The starting design was a 76-residue helical minibinder that lay with its second and third helices against the target, Stage V sporulation protein S from Streptomyces. All structures and binding outcomes described here were computed, and none was measured.

Target sequence: MDPKKENGADDAVFFVKSSTSATDLGAAVAHAIYARKNITLRAIGAGAINQAVKSVPIAQGYAGSRGHRLAMRPAFFTATVPEGEVSGLSFVVFDEAA

Starting design: QLTEKEKIAQLRAEAENFMRQAEQAKDPKEKDAILDKLESASVEIHEALANASKEYKKEVRQIAQNADKFIDKNRQ

Helix 2 supplied most of the interface. Binder E39, V43, H46, L49 and A50 ran along a target helix, from A35 back to D24, while V43 and E47 touched F14 on a target strand. Binder S40, H46 and N51 hydrogen-bonded to target K37, H31 and T20, respectively, and the backbone of A50 bonded to that of target S21. From helix 3, K57 and R61 formed salt bridges with target D24, and D68 hydrogen-bonded to target H31.

Each variant was built on, and compared with, the best design up to that point, called the parent sequence.

## Variant 1: S42V

Honestly, the S42V mutant looked like a large improvement in predicted binding. Serine on helix 2 had only grazed target H31, whereas valine rested against it, plausibly giving the ring a better nonpolar surface. Binder E39 lost its contact with target A35, and R61 its salt bridge to target D24, but S42V was carried forward.

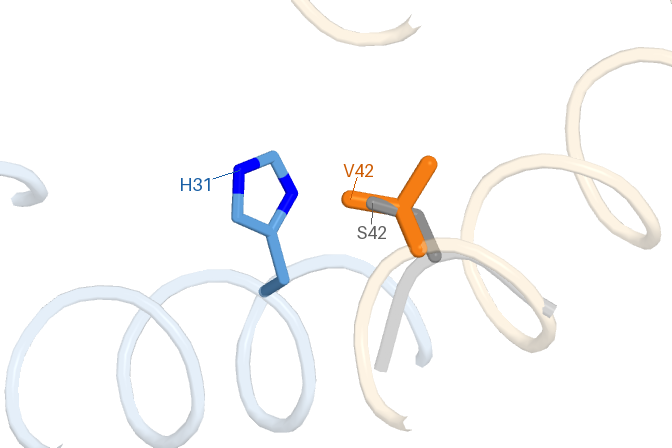
S42V beside target H31, with the old side chain in gray, the new one in orange and target residues in blue. Each close-up shows one of several predicted models, with close polar atoms joined by dashes; the text counts only contacts that most of the models share.

## Variant 2: E47P/N51A

Against the target, the E47P/N51A variant was predicted to perform far worse than the parent sequence. E47 had touched target F14 and N51 had hydrogen-bonded to target T20, but the variant could not be placed reliably. Proline tends to disrupt helices and alanine has no side-chain hydrogen bond to offer, so either could have been responsible. Neither was kept.

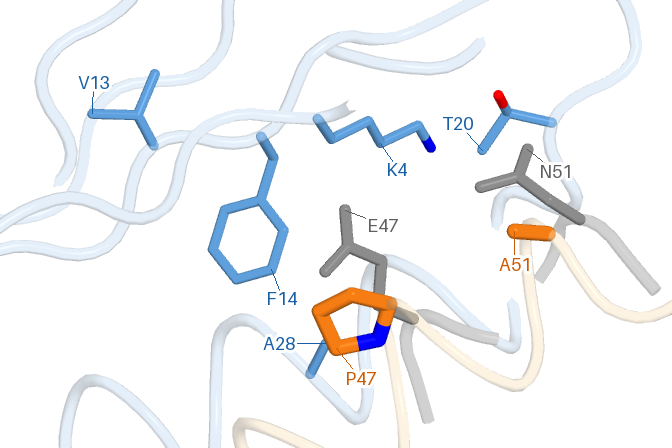
E47P/N51A with target K4, V13, F14, T20 and A28.

## Variant 3: S40Q

The thing to know about S40Q is that it greatly weakened the modelled interaction, and it was dropped. Glutamine preserved the hydrogen bond to target K37. Elsewhere, binder R61 regained its salt bridge, while E39 lost a hydrogen bond it had made to target H31 in the parent sequence. These changes hardly explain so large a drop, though the longer side chain may have fitted poorly.

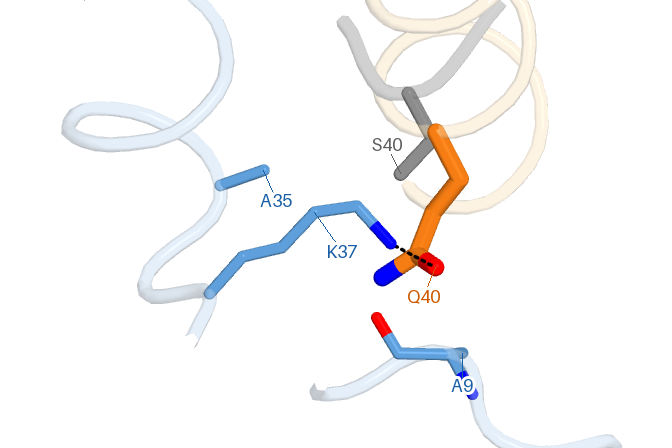
S40Q with target A9, A35 and K37.

## Variant 4: H46A

H46A on the binder sent predicted binding far below that of the parent sequence. Histidine had spanned target A27, A28 and H31, whereas alanine reached only A28, and binder E39 again lost its bond to target H31. In this background, the lost contacts apparently went uncompensated, and H46 was retained.

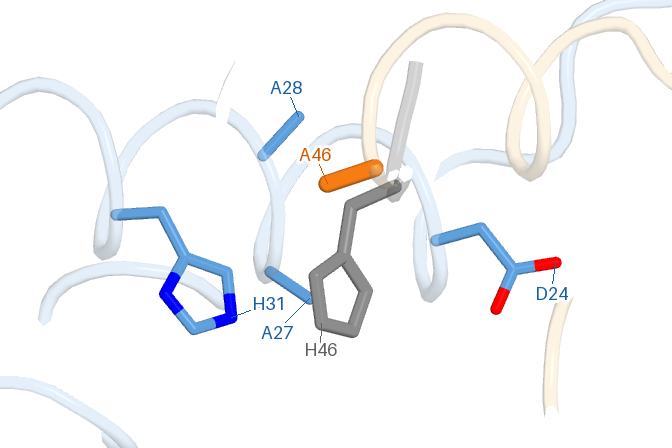
H46A with target D24, A27, A28 and H31.

## Variant 5: E39M

Following E39M, the target was expected to be bound better than by the parent sequence. Glutamate had hydrogen-bonded to target H31, touched Y34 and formed a salt bridge with R66. Methionine gave up the polar interactions and lay against target Y34 and A35. A flexible hydrophobic chain probably suited this patch better than a charge, which must shed water to bind. E39M joined S42V in the parent sequence.

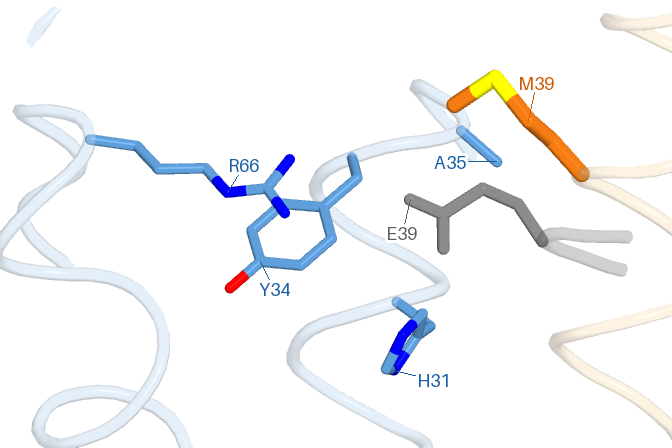
E39M with target H31, Y34, A35 and R66.

## Variant 6: H46A/E47G

When H46A/E47G was applied, computed binding strengthened. A46 again touched only target A28, and glycine merely brushed target F14 and A28, where glutamate had leaned on F14. However, binder N51 gained a hydrogen bond to the backbone of target F15, suggesting that the smaller residues let helix 2 settle against the strand.

Both substitutions were carried forward. H46A alone had fared badly, but that was before E39M, so the gain cannot be assigned to E47G alone.

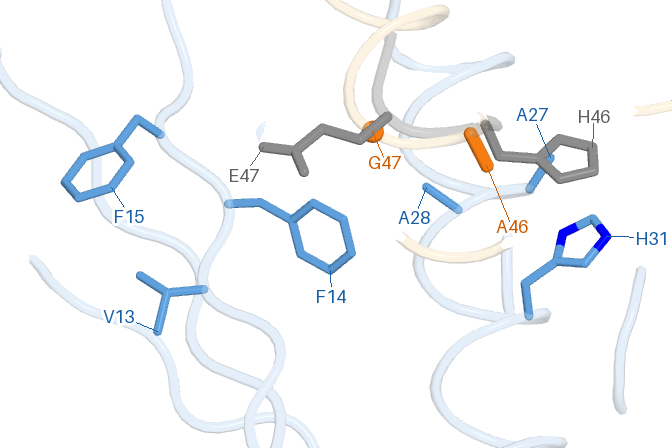
H46A/E47G with target V13, F14, F15, A27, A28 and H31.

## Variant 7: V42N

Honestly, the V42N mutant looked like a wash in the predictions, and valine stayed. Asparagine made only glancing contact with target H31, much as serine had. Valine's closer contact therefore seemed dispensable in this background, and that contact alone may not explain the earlier gain from S42V.

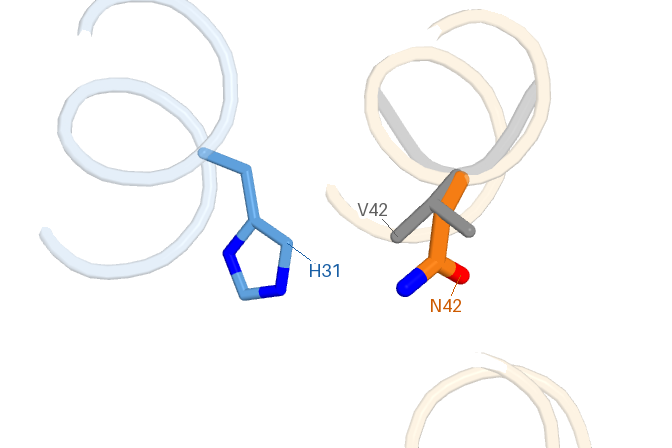
V42N beside target H31.

## Variant 8: A50M/D68E

Against the target, the A50M/D68E variant was predicted to do far worse than the parent sequence and was discarded. On helix 3, E68 touched and hydrogen-bonded to target H31, just as aspartate had. A50 had sat against target D24 and L25, but methionine contacted F14, T20 and L25 and lost the backbone bond to S21.

Binder V43 also came away from target F14, and N51 lost its bonds to target F15 and T20. This suggested crowding at position 50, although the pair could not separate the two effects.

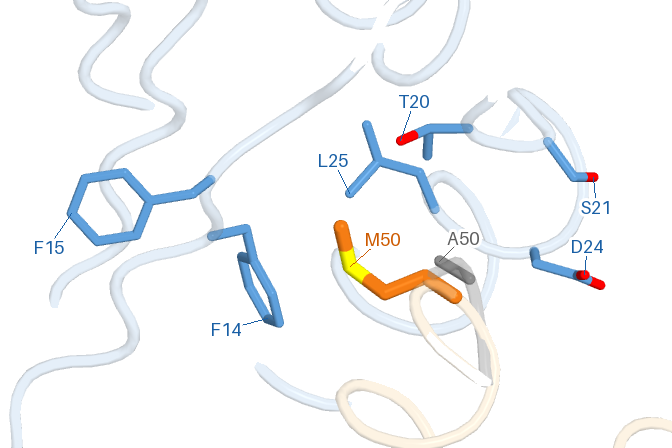
The A50M substitution with target F14, F15, T20, S21, D24 and L25.

## Variant 9: L49F

The thing to know about L49F is that it sharply weakened predicted binding, so leucine stayed. Phenylalanine still touched target D24, but binder R61 lost its salt bridge to that residue, which the parent sequence had by then recovered. Binder D68 also no longer nestled against target H31. The rigid ring may have disturbed the seating of helix 3.

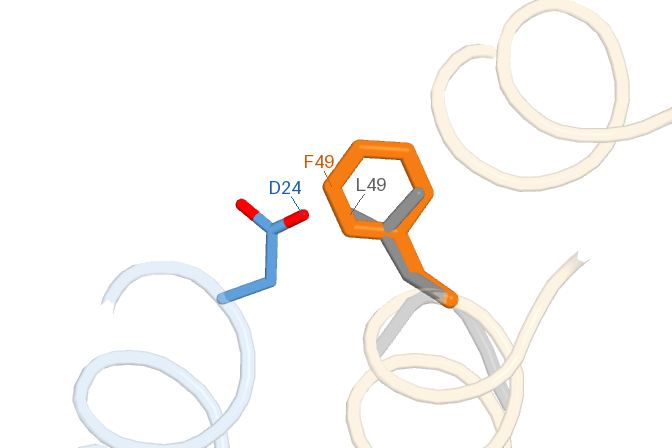
L49F beside target D24.

## Variant 10: A50V

A50V on the binder left modelled binding far below that of the parent sequence, and it was rejected. Valine kept alanine's contacts with target D24 and L25 but lost the backbone bond to S21. Binder V43 left target F14, and N51 lost its bonds to target F15 and T20. Even a modest increase in size seemed to unseat this end of helix 2.

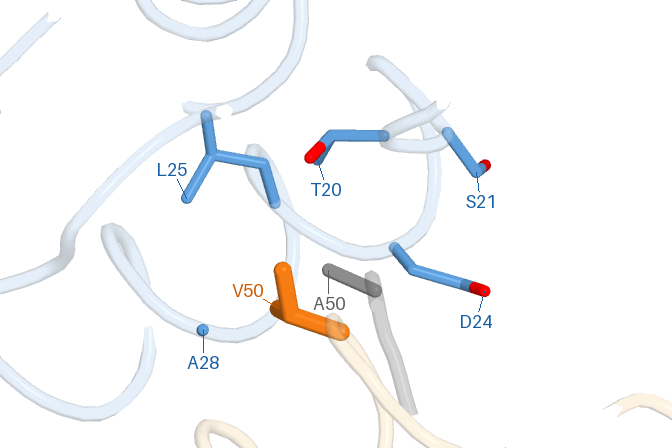
A50V with target T20, S21, D24, L25 and A28.

## Variant 11: A46Q

Following A46Q, the target was expected to be bound about as well as by the parent sequence. Glutamine kept the contact with target A28 and extended to H31. Position 46 apparently had room for a longer side chain, but filling it brought no clear benefit, so alanine remained.

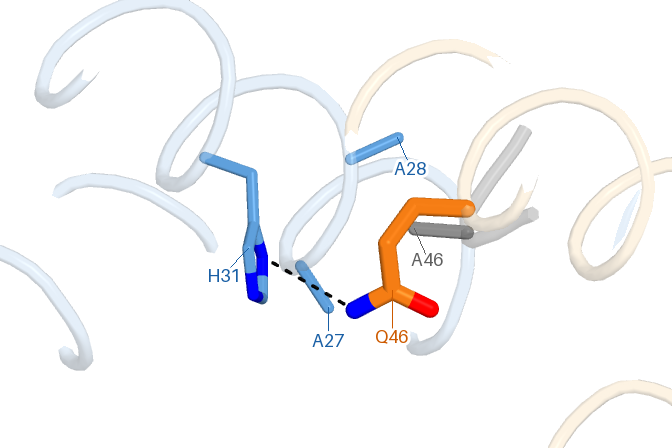
A46Q with target A27, A28 and H31.

## Variant 12: S40L

When S40L was applied, predicted binding weakened greatly. Leucine touched target K37 but could not reproduce serine's hydrogen bond, and binder V43 lost contact with target F14. Because glutamine had kept the bond and also fared badly, added bulk was the likelier common cause. Serine was retained.

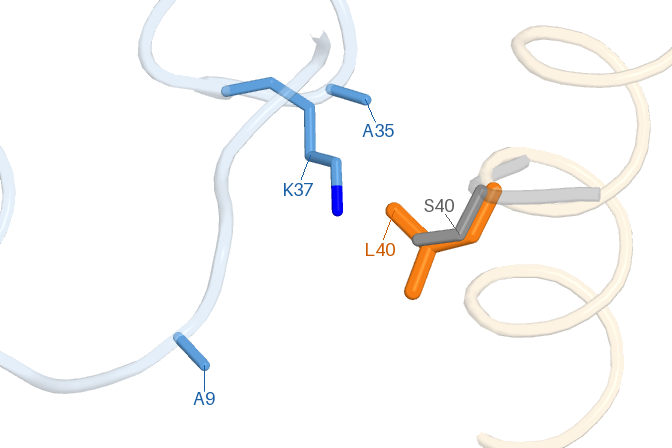
S40L with target A9, A35 and K37.

## Variant 13: A50I

Honestly, the A50I mutant looked like a long step backward in computed binding, and it was set aside. Isoleucine reached target F14, T20, L25 and A28, a broader surface than alanine had covered. Yet the backbone bond to target S21 disappeared, along with binder N51's hydrogen bonds and V43's contact with target F14. The extra hydrophobic contact apparently could not make up for them.

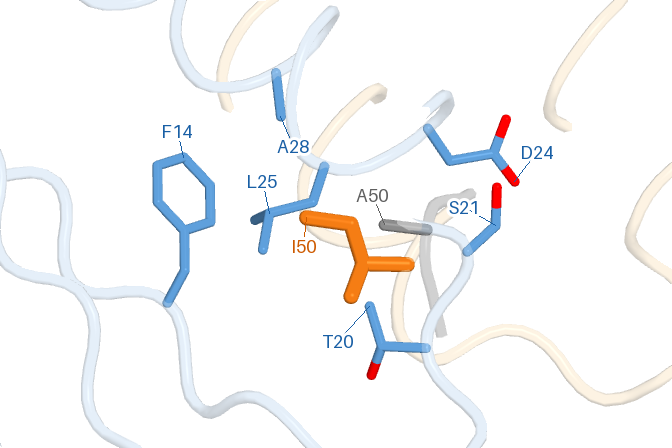
A50I with target F14, T20, S21, D24, L25 and A28.

## Variant 14: A50M

Against the target, the A50M variant was predicted to perform far worse than the parent sequence, which again kept alanine. Methionine touched target F14, T20, D24 and L25, with the same losses at target S21 and at binder V43 and N51. A50M was thus enough to cause a large drop without D68E, and an unbranched, flexible chain did not relieve the apparent crowding.

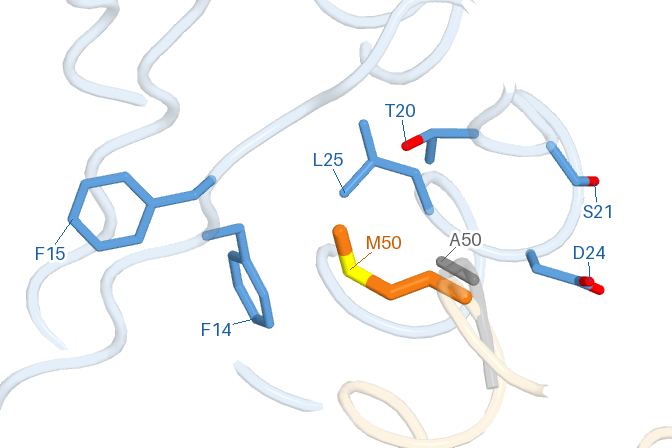
A50M with target F14, F15, T20, S21, D24 and L25.

## Variant 15: G47Q

The thing to know about G47Q is that it weakened the predicted interaction. Where glycine had scarcely met the target, glutamine lay against F14 and hydrogen-bonded to the backbone of V13. However, binder N51 lost the bond to target F15 that had appeared with H46A/E47G. This supported the idea that leaving position 47 without a side chain helped N51 reach the strand, and glycine was kept.

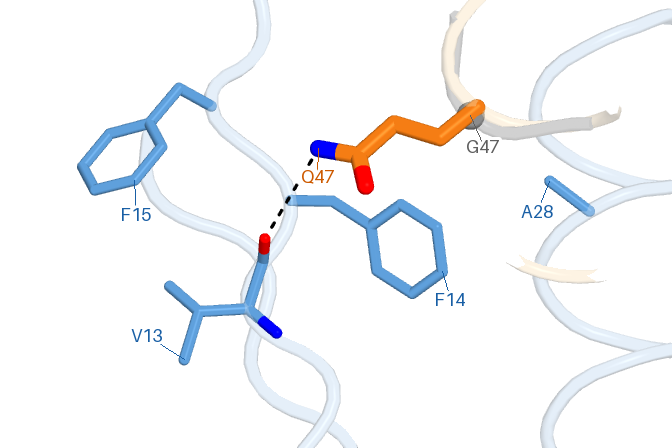
G47Q with target V13, F14, F15 and A28.

## Variant 16: L49E

L49E on the binder took predicted binding far below that of the parent sequence and was not adopted. Leucine had rested against target D24, and a negative charge there might repel the aspartate. This remained a guess, because the variant's position on the target was too uncertain for its contacts to be read.

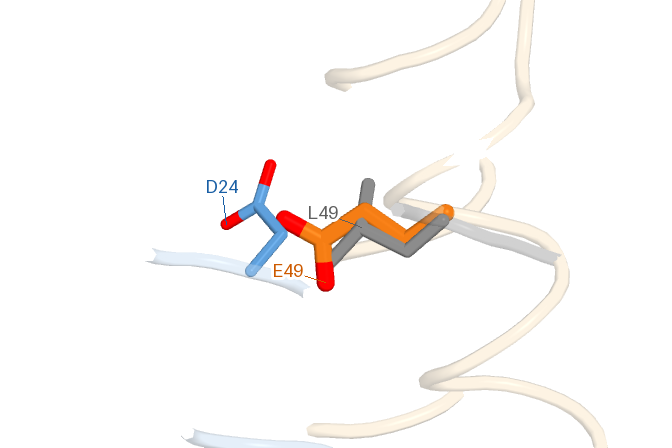
L49E beside target D24, with the variant overlaid on the pose of the parent sequence.

## Variant 17: V43A

Following V43A, the target was expected to be bound far less well than by the parent sequence, so valine stayed. Alanine still touched target H31 and A32 but no longer reached F14. Valine's branched side chain probably mattered because it filled the space between the target's helix and strand.

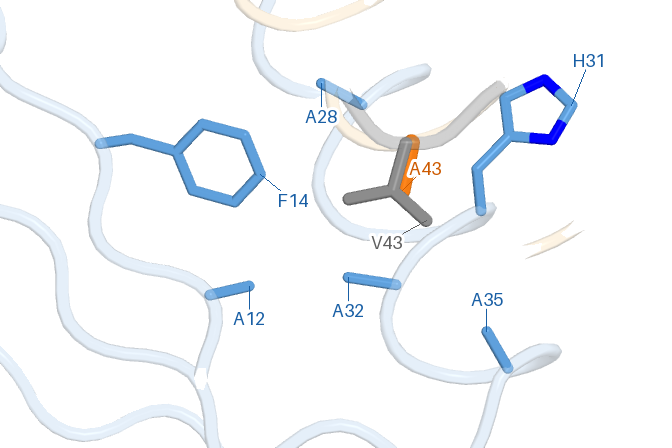
V43A with target A12, F14, A28, H31, A32 and A35.

## Variant 18: L49Y

When L49Y was applied, modelled binding weakened sharply, and the substitution was dropped. Tyrosine touched target D24 as leucine had, but binder R61 lost its salt bridge and D68 its snug fit against target H31. Phenylalanine had done the same, which pointed to the aromatic ring, rather than the hydroxyl, as the problem.

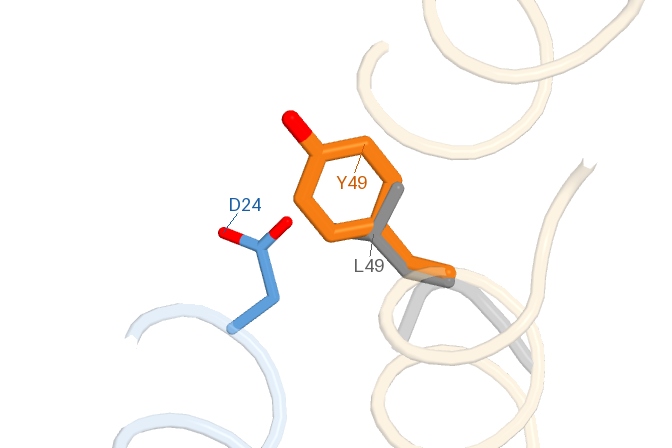
L49Y beside target D24.

## The final design

The best design overall was variant 6, carrying E39M/S42V/H46A/E47G. It was predicted to bind far better than the starting design, with a confidently modelled interface.

Final design: QLTEKEKIAQLRAEAENFMRQAEQAKDPKEKDAILDKLMSAVVEIAGALANASKEYKKEVRQIAQNADKFIDKNRQ

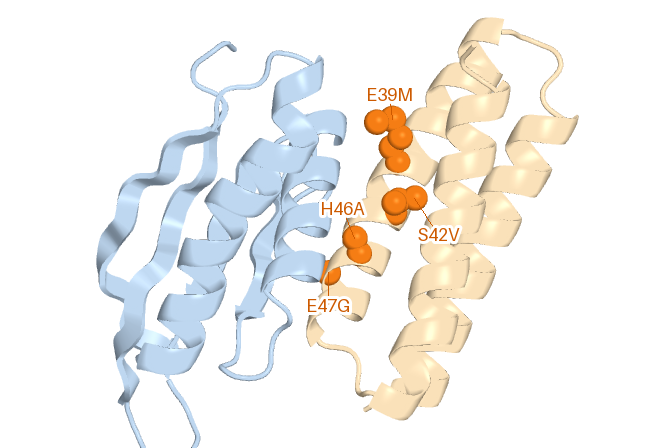
The whole final complex, with the target in pale blue, the binder in pale orange and the side chains that differ from the start as orange spheres.

## What this target wants from a binder

The predictions favored a closely seated helix 2 with hydrophobic side chains at particular points: methionine at 39 against target Y34 and A35, valine at 43 between target F14, H31 and A32, and leucine at 49 beside target D24. Shrinking V43, or making position 49 aromatic or acidic, was strongly disfavored.

Elsewhere they favored small residues. Alanine at 50 preserved the backbone bond to target S21, which every larger replacement lost. Serine at 40 bonded to target K37 and outperformed both bulkier alternatives. Glycine at 47, introduced with A46, appeared to let N51 bond to target F15 as well as T20. Positions 42 and 46 were more forgiving in the final background, accepting valine or asparagine and alanine or glutamine, respectively.

On helix 3, the favored design kept K57 and R61 paired with target D24, and D68 bonded to target H31, although none was varied alone. Above all, the predictions argued against adding bulk at positions 40, 47 and 50, where larger side chains touched the target but came with the loss of contacts elsewhere.